# Tuning a minibinder against a Holliday junction resolvase

The starting design is a 67-residue minibinder that lays a helix across the sheet of its target, a Holliday junction resolvase. Every structure and every effect on binding described here is computed, not measured.

Target sequence: MTARYERELKKLLEQHGFFVIRSAGSLSLDLIAIKNGKTLLIEQKTVHSDVFYTVRKKEQFDLNRDLYHEKGLNVIYAVKFVGKAKSLEDSWRFFKIDYGAPGYPILRYENGKKIEEVIQL

Starting design: DDENDVEIEDEDLDADGIRHVVLTFASPELARIVARALREGAGIPKVVQPPNSNKVRVPKSSPKFNF

Here is the predicted structure of the unmutated complex.
Amino acid sequence: MTARYERELKKLLEQHGFFVIRSAGSLSLDLIAIKNGKTLLIEQKTVHSDVFYTVRKKEQFDLNRDLYHEKGLNVIYAVKFVGKAKSLEDSWRFFKIDYGAPGYPILRYENGKKIEEVIQL
Amino acid sequence: DDENDVEIEDEDLDADGIRHVVLTFASPELARIVARALREGAGIPKVVQPPNSNKVRVPKSSPKFNF
């Protein structure tokens, strides 16, 4: 299930001009996407509602927070909201995380960036 | 500039007659992650990140690396 949606995301990003690589080794993040001077470090999630609670994957989120604070790397979240839209593309939303803020953000479908906007993150 | 920025530059032929694309990242940490992903995730041989460099050199002869 997760691999299906990861392949879907990779294909969509490629259709939007990104060069997309699966992350390697022991990193928690799933994909690296490169286009026009921007690198996206992507953690992919799938939910069947209109909200993803990052606290549900607290350990993974904490690793991404540590990457930001210790190494200056900013991992974004790409969330597939299954059943929220008629098109495959519009079911995806992208979120830049403020890892400096305390707590575990709640990622809502209506608050995310569309794939057309992801290079602006 | 932010931490995820990358500059992409074509290099002329090297001494072995190979062209490279040079990716220049905001940090050596990002360069290391991308270089490893290119080698292991994308299966591109001869990707080079000099030690502690913010640069990654990718041979253009690889069919898997197209910008």
């Amino acid at each position: 299930m997760t691999a299906r949606y990861e392949r879907e995301l990779k294909k969509l990003l490629e259709q939007h001009g990104f060069f997309v690589i699966r992350s390697a080794g022991s990193l928690s993040l799933d994909l690296i996407a490169i286009k026009n001077g921007k690198t996206l470090l992507i953690e992919q999630k799938t939910v069947h509602s209109d909200v993803f609670y990052t606290v549900r994957k607290k350990e993974q989120f904490d690793l991404n927070r540590d990457l930001y604070h210790e190494k200056g790397l900013n991992v974004i979240y790409a969330v597939k909201f299954v059943g929220k839209a008629k098109s495959l593309e519009d079911s995806w939303r992208f979120f830049k995380i403020d890892y400096g803020a305390p707590g575990y953000p709640i990622l809502r479908y209506e608050n995310g960036k569309k794939i057309e906007e992801v290079i602006q993150l | 500039d932010d931490e995820n920025d990358v500059e992409i530059e074509d290099e002329d032929l090297d001494a072995d007659g190979i062209r490279h694309v040079v990716l220049t990242f905001a940090s050596p940490e990002l360069a290391r992650i991308v270089a490893r992903a290119l080698r292991e995730g994308a299966g591109i041989p001869k990707v080079v990140q000099p030690p502690n460099s913010n640069k990654v050199r990718v041979p253009k002869s690889s069919p898997k690396f197209n910008f």

Along the binder's helix, L30, I33, A37 and L38 meet a largely hydrophobic target surface that includes F19, I21, L27, L41 and L73. Near the N-terminus, binder N4 and V6 form backbone hydrogen bonds with target T39 and G37. At the other end, binder F65 and F67 rest against target F19.

Each trial alters the current lead, the best design so far, and is compared with it. Substitutions are always in the binder.

## Trial 1: D to R at position 2, F to L at position 25

Q: Loop residue D2 forms a salt bridge with target K38, and strand residue F25 grazes target T39. What happens when both change?

A: The design is predicted to bind worse, with no reliable pose, so the starting design stays. Arginine may repel target K38, but the two substitutions cannot be judged separately.

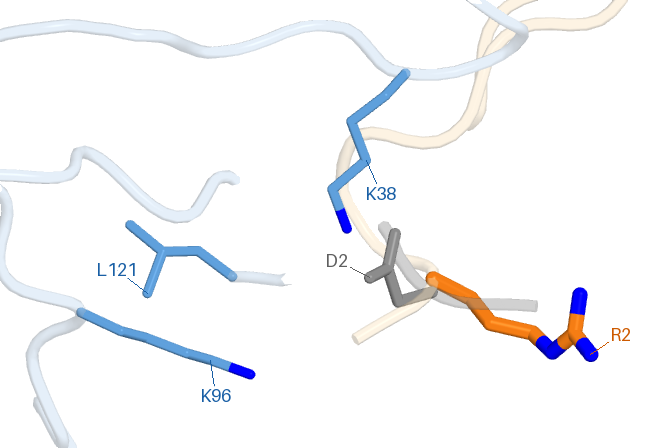
D to R at position 2 with target K38, K96 and L121; close-ups show the old side chain in gray, the new in orange and target residues in blue. Each close-up shows one of several predicted models, with close polar atoms joined by dashes; the text counts only contacts that most of the models share.

## Trial 2: E to P at position 3

Q: E3, in the N-terminal loop, hydrogen-bonds to target N74 and packs against it. How does proline compare?

A: The modelled interface improves, and this becomes the current lead. P3 only brushes target G72, while binder R36 gains contact with target A24. Proline restricts the backbone, so it may steady the loop enough to offset the lost hydrogen bonding.

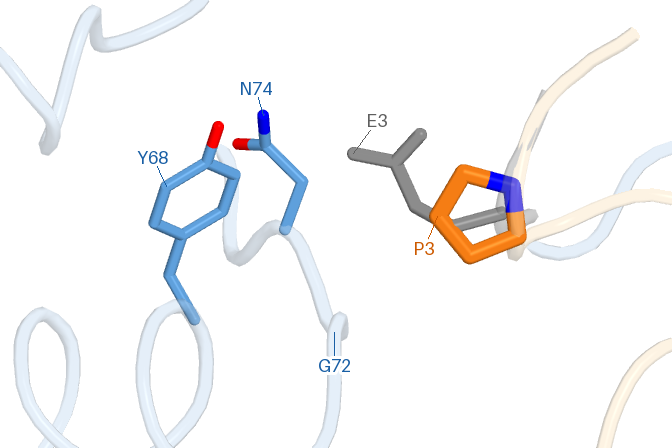
E to P at position 3 with target Y68, G72 and N74.

## Trial 3: K to V at position 64

Q: K64, in the C-terminal loop, lies against target F19. What does valine do there?

A: The design is predicted to bind far worse and is dropped. V64 still touches target F19, though binder R36 loses target A24. These contacts do little to explain so large an effect.

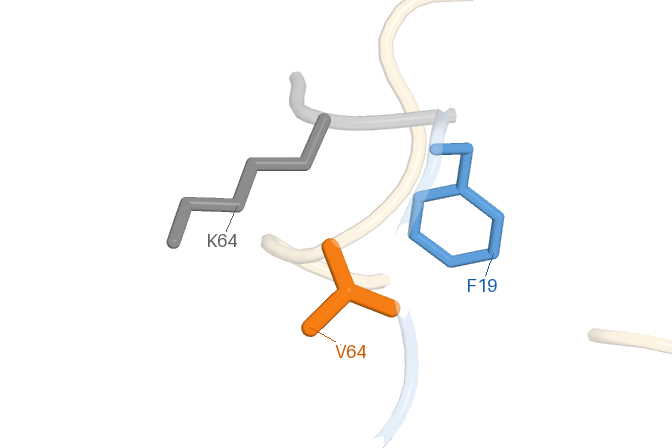
K to V at position 64 with target F19, the old binder laid onto the new pose.

## Trial 4: N to S at position 52

Q: Loop residue N52 has no lasting contact with the target. Does serine change anything?

A: The substitution is predicted to be neutral, and the current lead stands. S52 makes no steady contact either, which probably explains the tolerance.

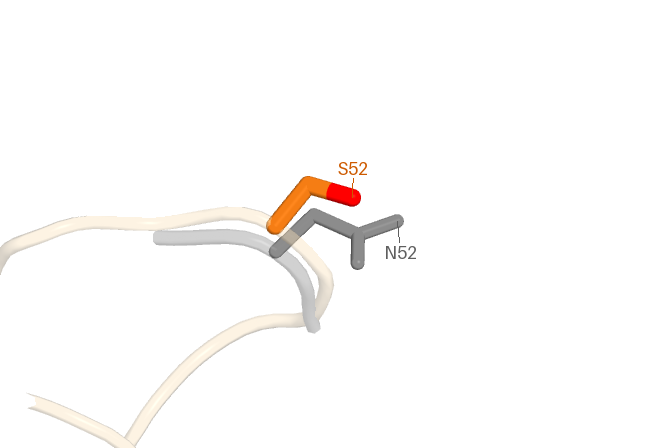
N to S at position 52, with no target residue near enough to draw.

## Trial 5: L to F at position 23

Q: L23, on the binder's second strand, makes no steady target contact. What follows from an aromatic ring here?

A: It is expected to help, and it joins P3 in the current lead. F23 reaches target I34, as does binder F25, while binder F67 lets go of it. The larger side chain likely covers hydrophobic surface that leucine cannot reach.

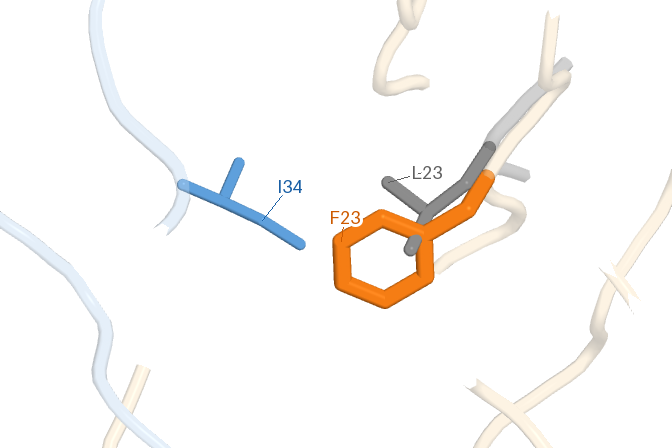
L to F at position 23 with target I34.

## Trial 6: N to R at position 4, A to E at position 37

Q: Loop residue N4 hydrogen-bonds with target T39, and helix residue A37 sits against target I21. How do two charged replacements fare?

A: The modelled interface deteriorates sharply, and neither is kept. R4 retains the backbone pairing with target T39, packs against target K38 and hydrogen-bonds to the backbone of target L121. E37 trades target I21 for S23 and I32, with hydrogen bonds to target A24 and S26. Several hydrophobic contacts disappear, but this trial alone cannot assign the blame.

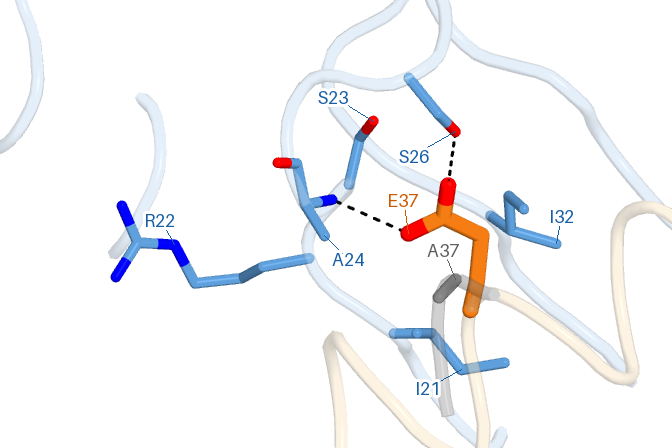
A to E at position 37 with target I21, R22, S23, A24, S26 and I32.

## Trial 7: R to S at position 36

Q: Helix residue R36 lies along target A24 and G25. What comes of shortening it?

A: Serine is expected to hurt, so arginine stays. S36 hardly reaches target A24, and binder D5 loses a salt bridge with target K38. Arginine's length probably lets it cover this target loop.

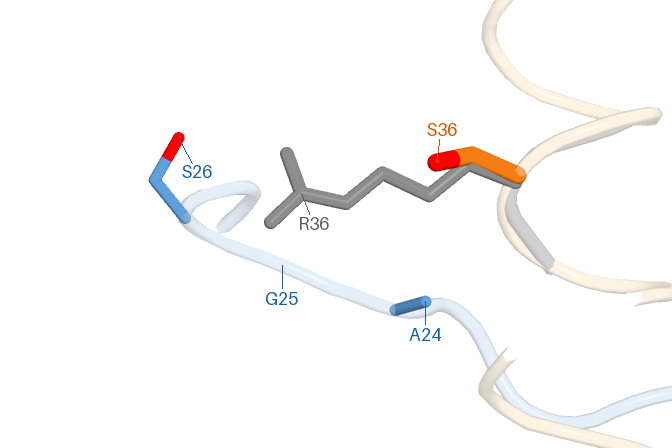
R to S at position 36 with target A24, G25 and S26.

## Trial 8: A to E at position 37

Q: A37 packs against target I21. What does glutamate do on its own?

A: It is predicted to be strongly deleterious and is set aside. E37 hydrogen-bonds to target S23 and the backbone of target A24, but the I21 contact goes, and binder V34 loses target I32. A large, charged side chain likely disrupts close hydrophobic packing. This substitution could account for the result of trial 6, leaving the effect of R4 unknown.

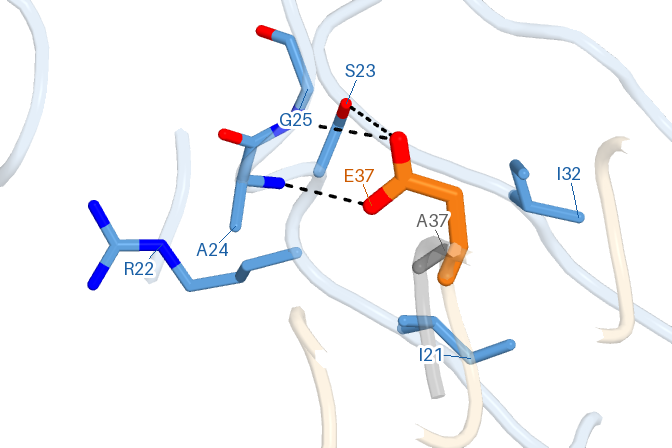
A to E at position 37 with target I21, R22, S23, A24, G25 and I32.

## Trial 9: I to L at position 33, E to G at position 40

Q: On the helix, I33 touches target L27 and E40 touches target A24. What is the combined effect?

A: Predicted binding is about the same, so the current lead remains. L33 contacts target L27, I32 and L41, whereas G40 barely meets target A24. A gain and a loss may cancel, or both changes may matter little.

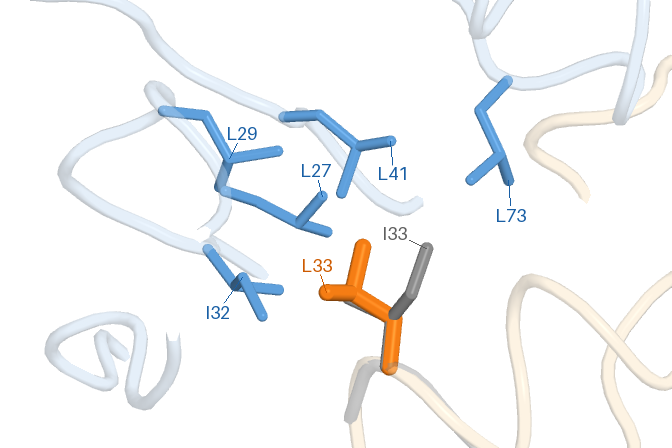
I to L at position 33 with target L27, L29, I32, L41 and L73.

## Trial 10: L to W at position 30, L to V at position 38

Q: Helix residue L30 nestles among target T39, L41 and L73, while L38 meets target F19 and I21. What if one grows and the other shrinks?

A: The design is predicted to bind much worse, has no trustworthy pose and is discarded. Tryptophan may crowd its site and valine may leave a gap, but neither effect is isolated.

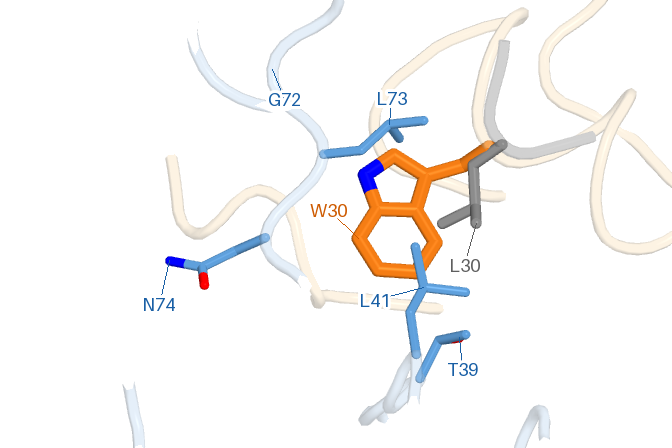
L to W at position 30 with target T39, L41, G72, L73 and N74.

## Trial 11: L to E at position 30

Q: How does glutamate fare in place of L30, against target T39, L41 and L73?

A: It is expected to hurt badly, and leucine stays. The pose is again uncertain, so new contacts cannot be read. Burying a charge among target leucines is probably costly.

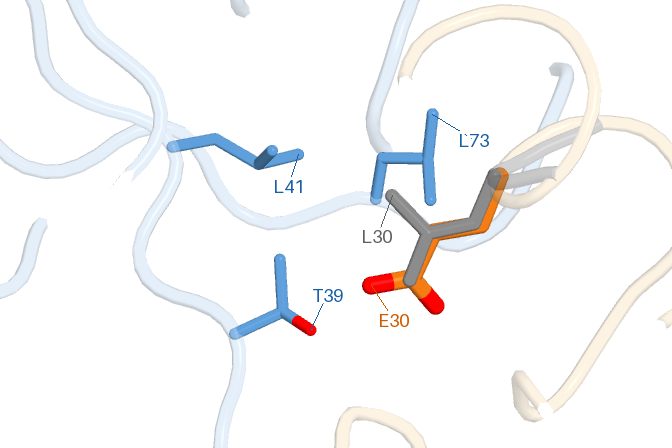
L to E at position 30 with target T39, L41 and L73.

## Trial 12: N to E at position 4, L to S at position 38

Q: N4 hydrogen-bonds with target T39, and L38 covers target F19 and I21. What do these polar replacements bring?

A: The modelled interface deteriorates greatly, leaving the current lead in place. E4 preserves the backbone pairing, but S38 only skims target I21, and binder A37 loses that residue. Lost hydrophobic packing is a plausible cause, though E4 may contribute.

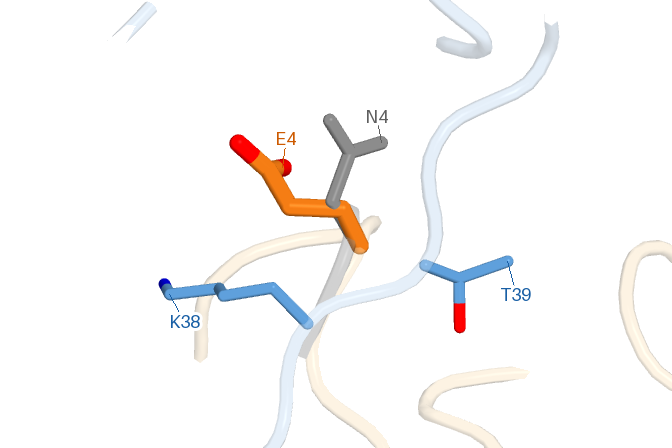
N to E at position 4 with target K38 and T39.

## Trial 13: L to I at position 38

Q: L38 contacts target F19 and I21. How does its isomer compare?

A: Isoleucine is predicted to bind far worse and is not adopted. I38 keeps target I21 but misses F19. Shape seems to matter as well as hydrophobicity: isoleucine, valine and serine may all lack leucine's reach toward that ring.

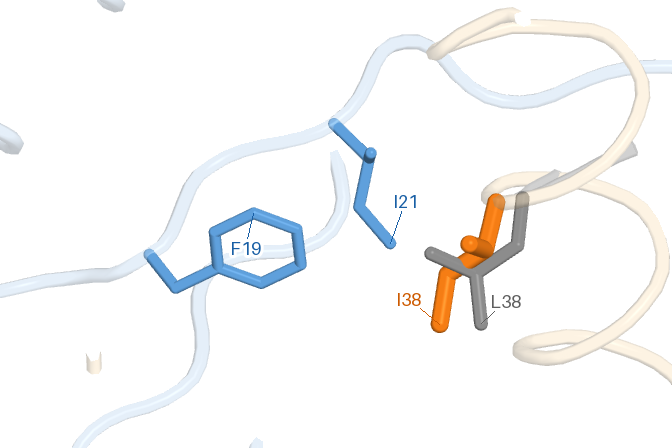
L to I at position 38 with target F19 and I21.

## Trial 14: V to A at position 6, E to V at position 29

Q: Strand residue V6 pairs with the backbone of target G37 and packs against G37 and K38. Helix residue E29 touches target K71. What happens when both are replaced?

A: The pair is predicted to be highly deleterious and is not carried forward. A6 keeps the hydrogen bond but loses the packing. V29 still touches target K71, without a charge to complement it. Either loss could matter.

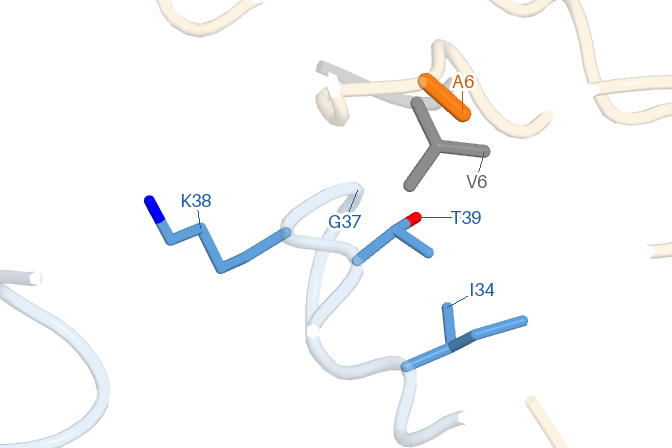
V to A at position 6 with target I34, G37, K38 and T39.

## Trial 15: F to Y at position 65, F to T at position 67

Q: F65 and F67, in the C-terminal loop, both rest on target F19. How do hydroxyl-bearing side chains fare?

A: The design is predicted to bind much worse, so both phenylalanines stay. Neither replacement holds a steady target contact, although binder F23 picks up target F19. The tail probably depends on nonpolar aromatic packing, but the share of each position is unknown.

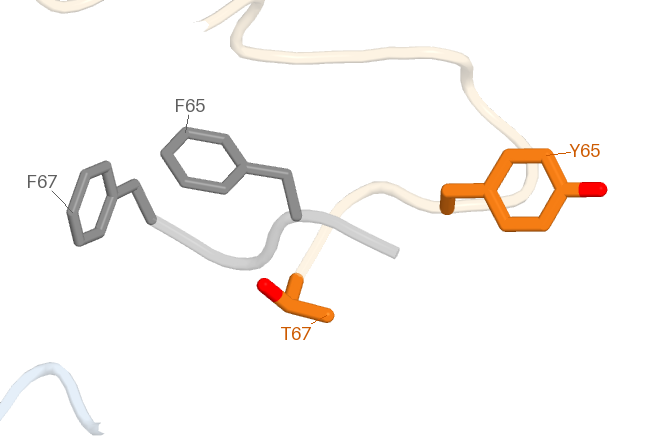
F to Y at position 65 and F to T at position 67, the old binder laid onto the new pose, with no target residue near enough to draw.

## Trial 16: D to W at position 5, D to E at position 12

Q: Loop residue D5 forms a salt bridge with target K38, while strand residue D12 has no steady target contact. What does this pair do?

A: The modelled interface improves, and both enter the current lead. W5 lies against target G37, and E12 makes no lasting contact. Binder I8 gains packing on target K35 and a backbone hydrogen bond to target N36. A broad ring may suit glycine's exposed backbone, though neither substitution is tested alone.

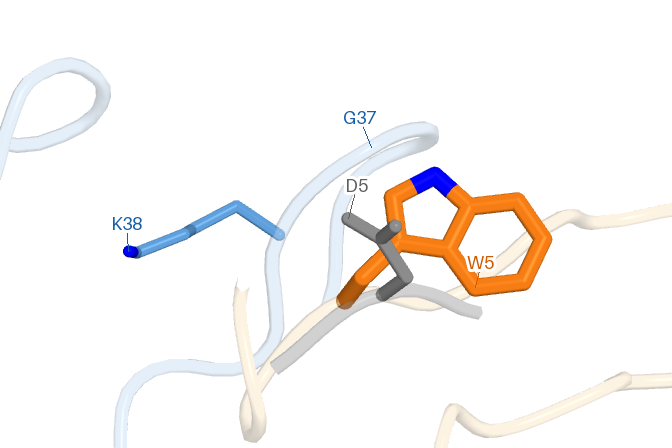
D to W at position 5 with target G37 and K38.

## Trial 17: V to A at position 6, E to Q at position 29

Q: V6 now packs against target K38 and pairs with target G37, while E29 touches target K71. What results from alanine and glutamine?

A: Together they are expected to hurt, and the current lead holds. A6 again keeps only its backbone hydrogen bond, and Q29 still touches target K71. As in trial 14, valine's packing and glutamate's charge vanish together, so either could be responsible.

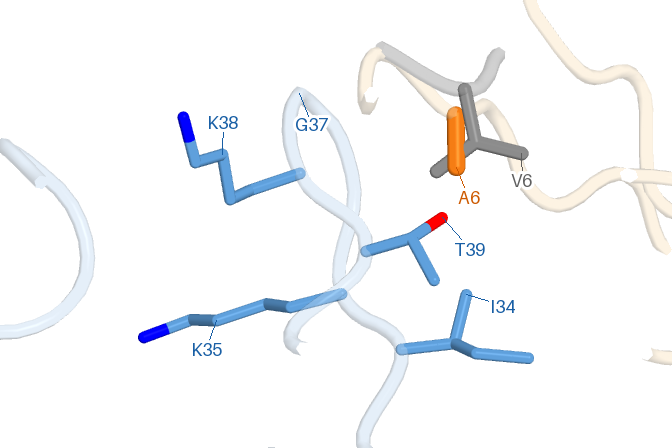
V to A at position 6 with target I34, K35, G37, K38 and T39.

## The final design

The best design comes from trial 16 and carries P3, W5, E12 and F23. It is predicted to bind far better than the starting design, with a confidently modelled interface.

Final design: DDPNWVEIEDEELDADGIRHVVFTFASPELARIVARALREGAGIPKVVQPPNSNKVRVPKSSPKFNF

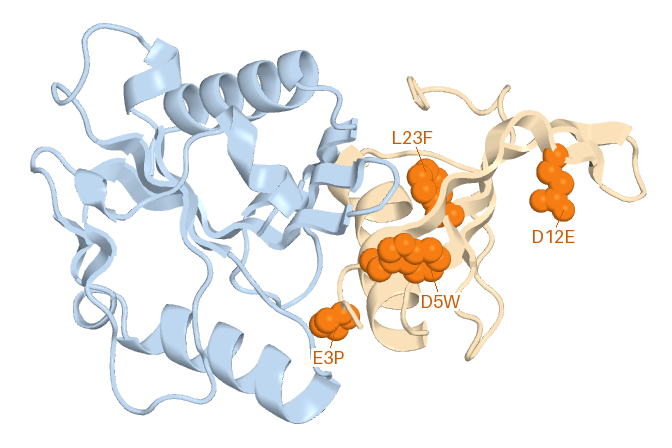
The final complex, with the target in pale blue, the binder in pale orange and side chains that differ from the start as orange spheres.

## What this target wants

The predictions favor a closely fitted hydrophobic center: binder L30 against target T39, L41 and L73, a small A37 against target I21, and L38 spanning target F19 and I21. Around it, they favor F23 on target I34, the long R36 beside target G25, and the tail's K64, F65 and F67 near target F19.

At the N-terminus, the favored arrangement combines P3 with backbone hydrogen bonds from binder N4, V6 and I8 to target T39, G37 and N36. W5, D2, V6 and E29 also belong to the preferred design, though their support comes only from paired substitutions.

The predictions argue against glutamate at binder positions 30 and 37, serine at 36, valine at 64 and even isoleucine at 38. In the modelled center of this interface, new hydrogen bonds do not appear to repay the loss of snug nonpolar packing.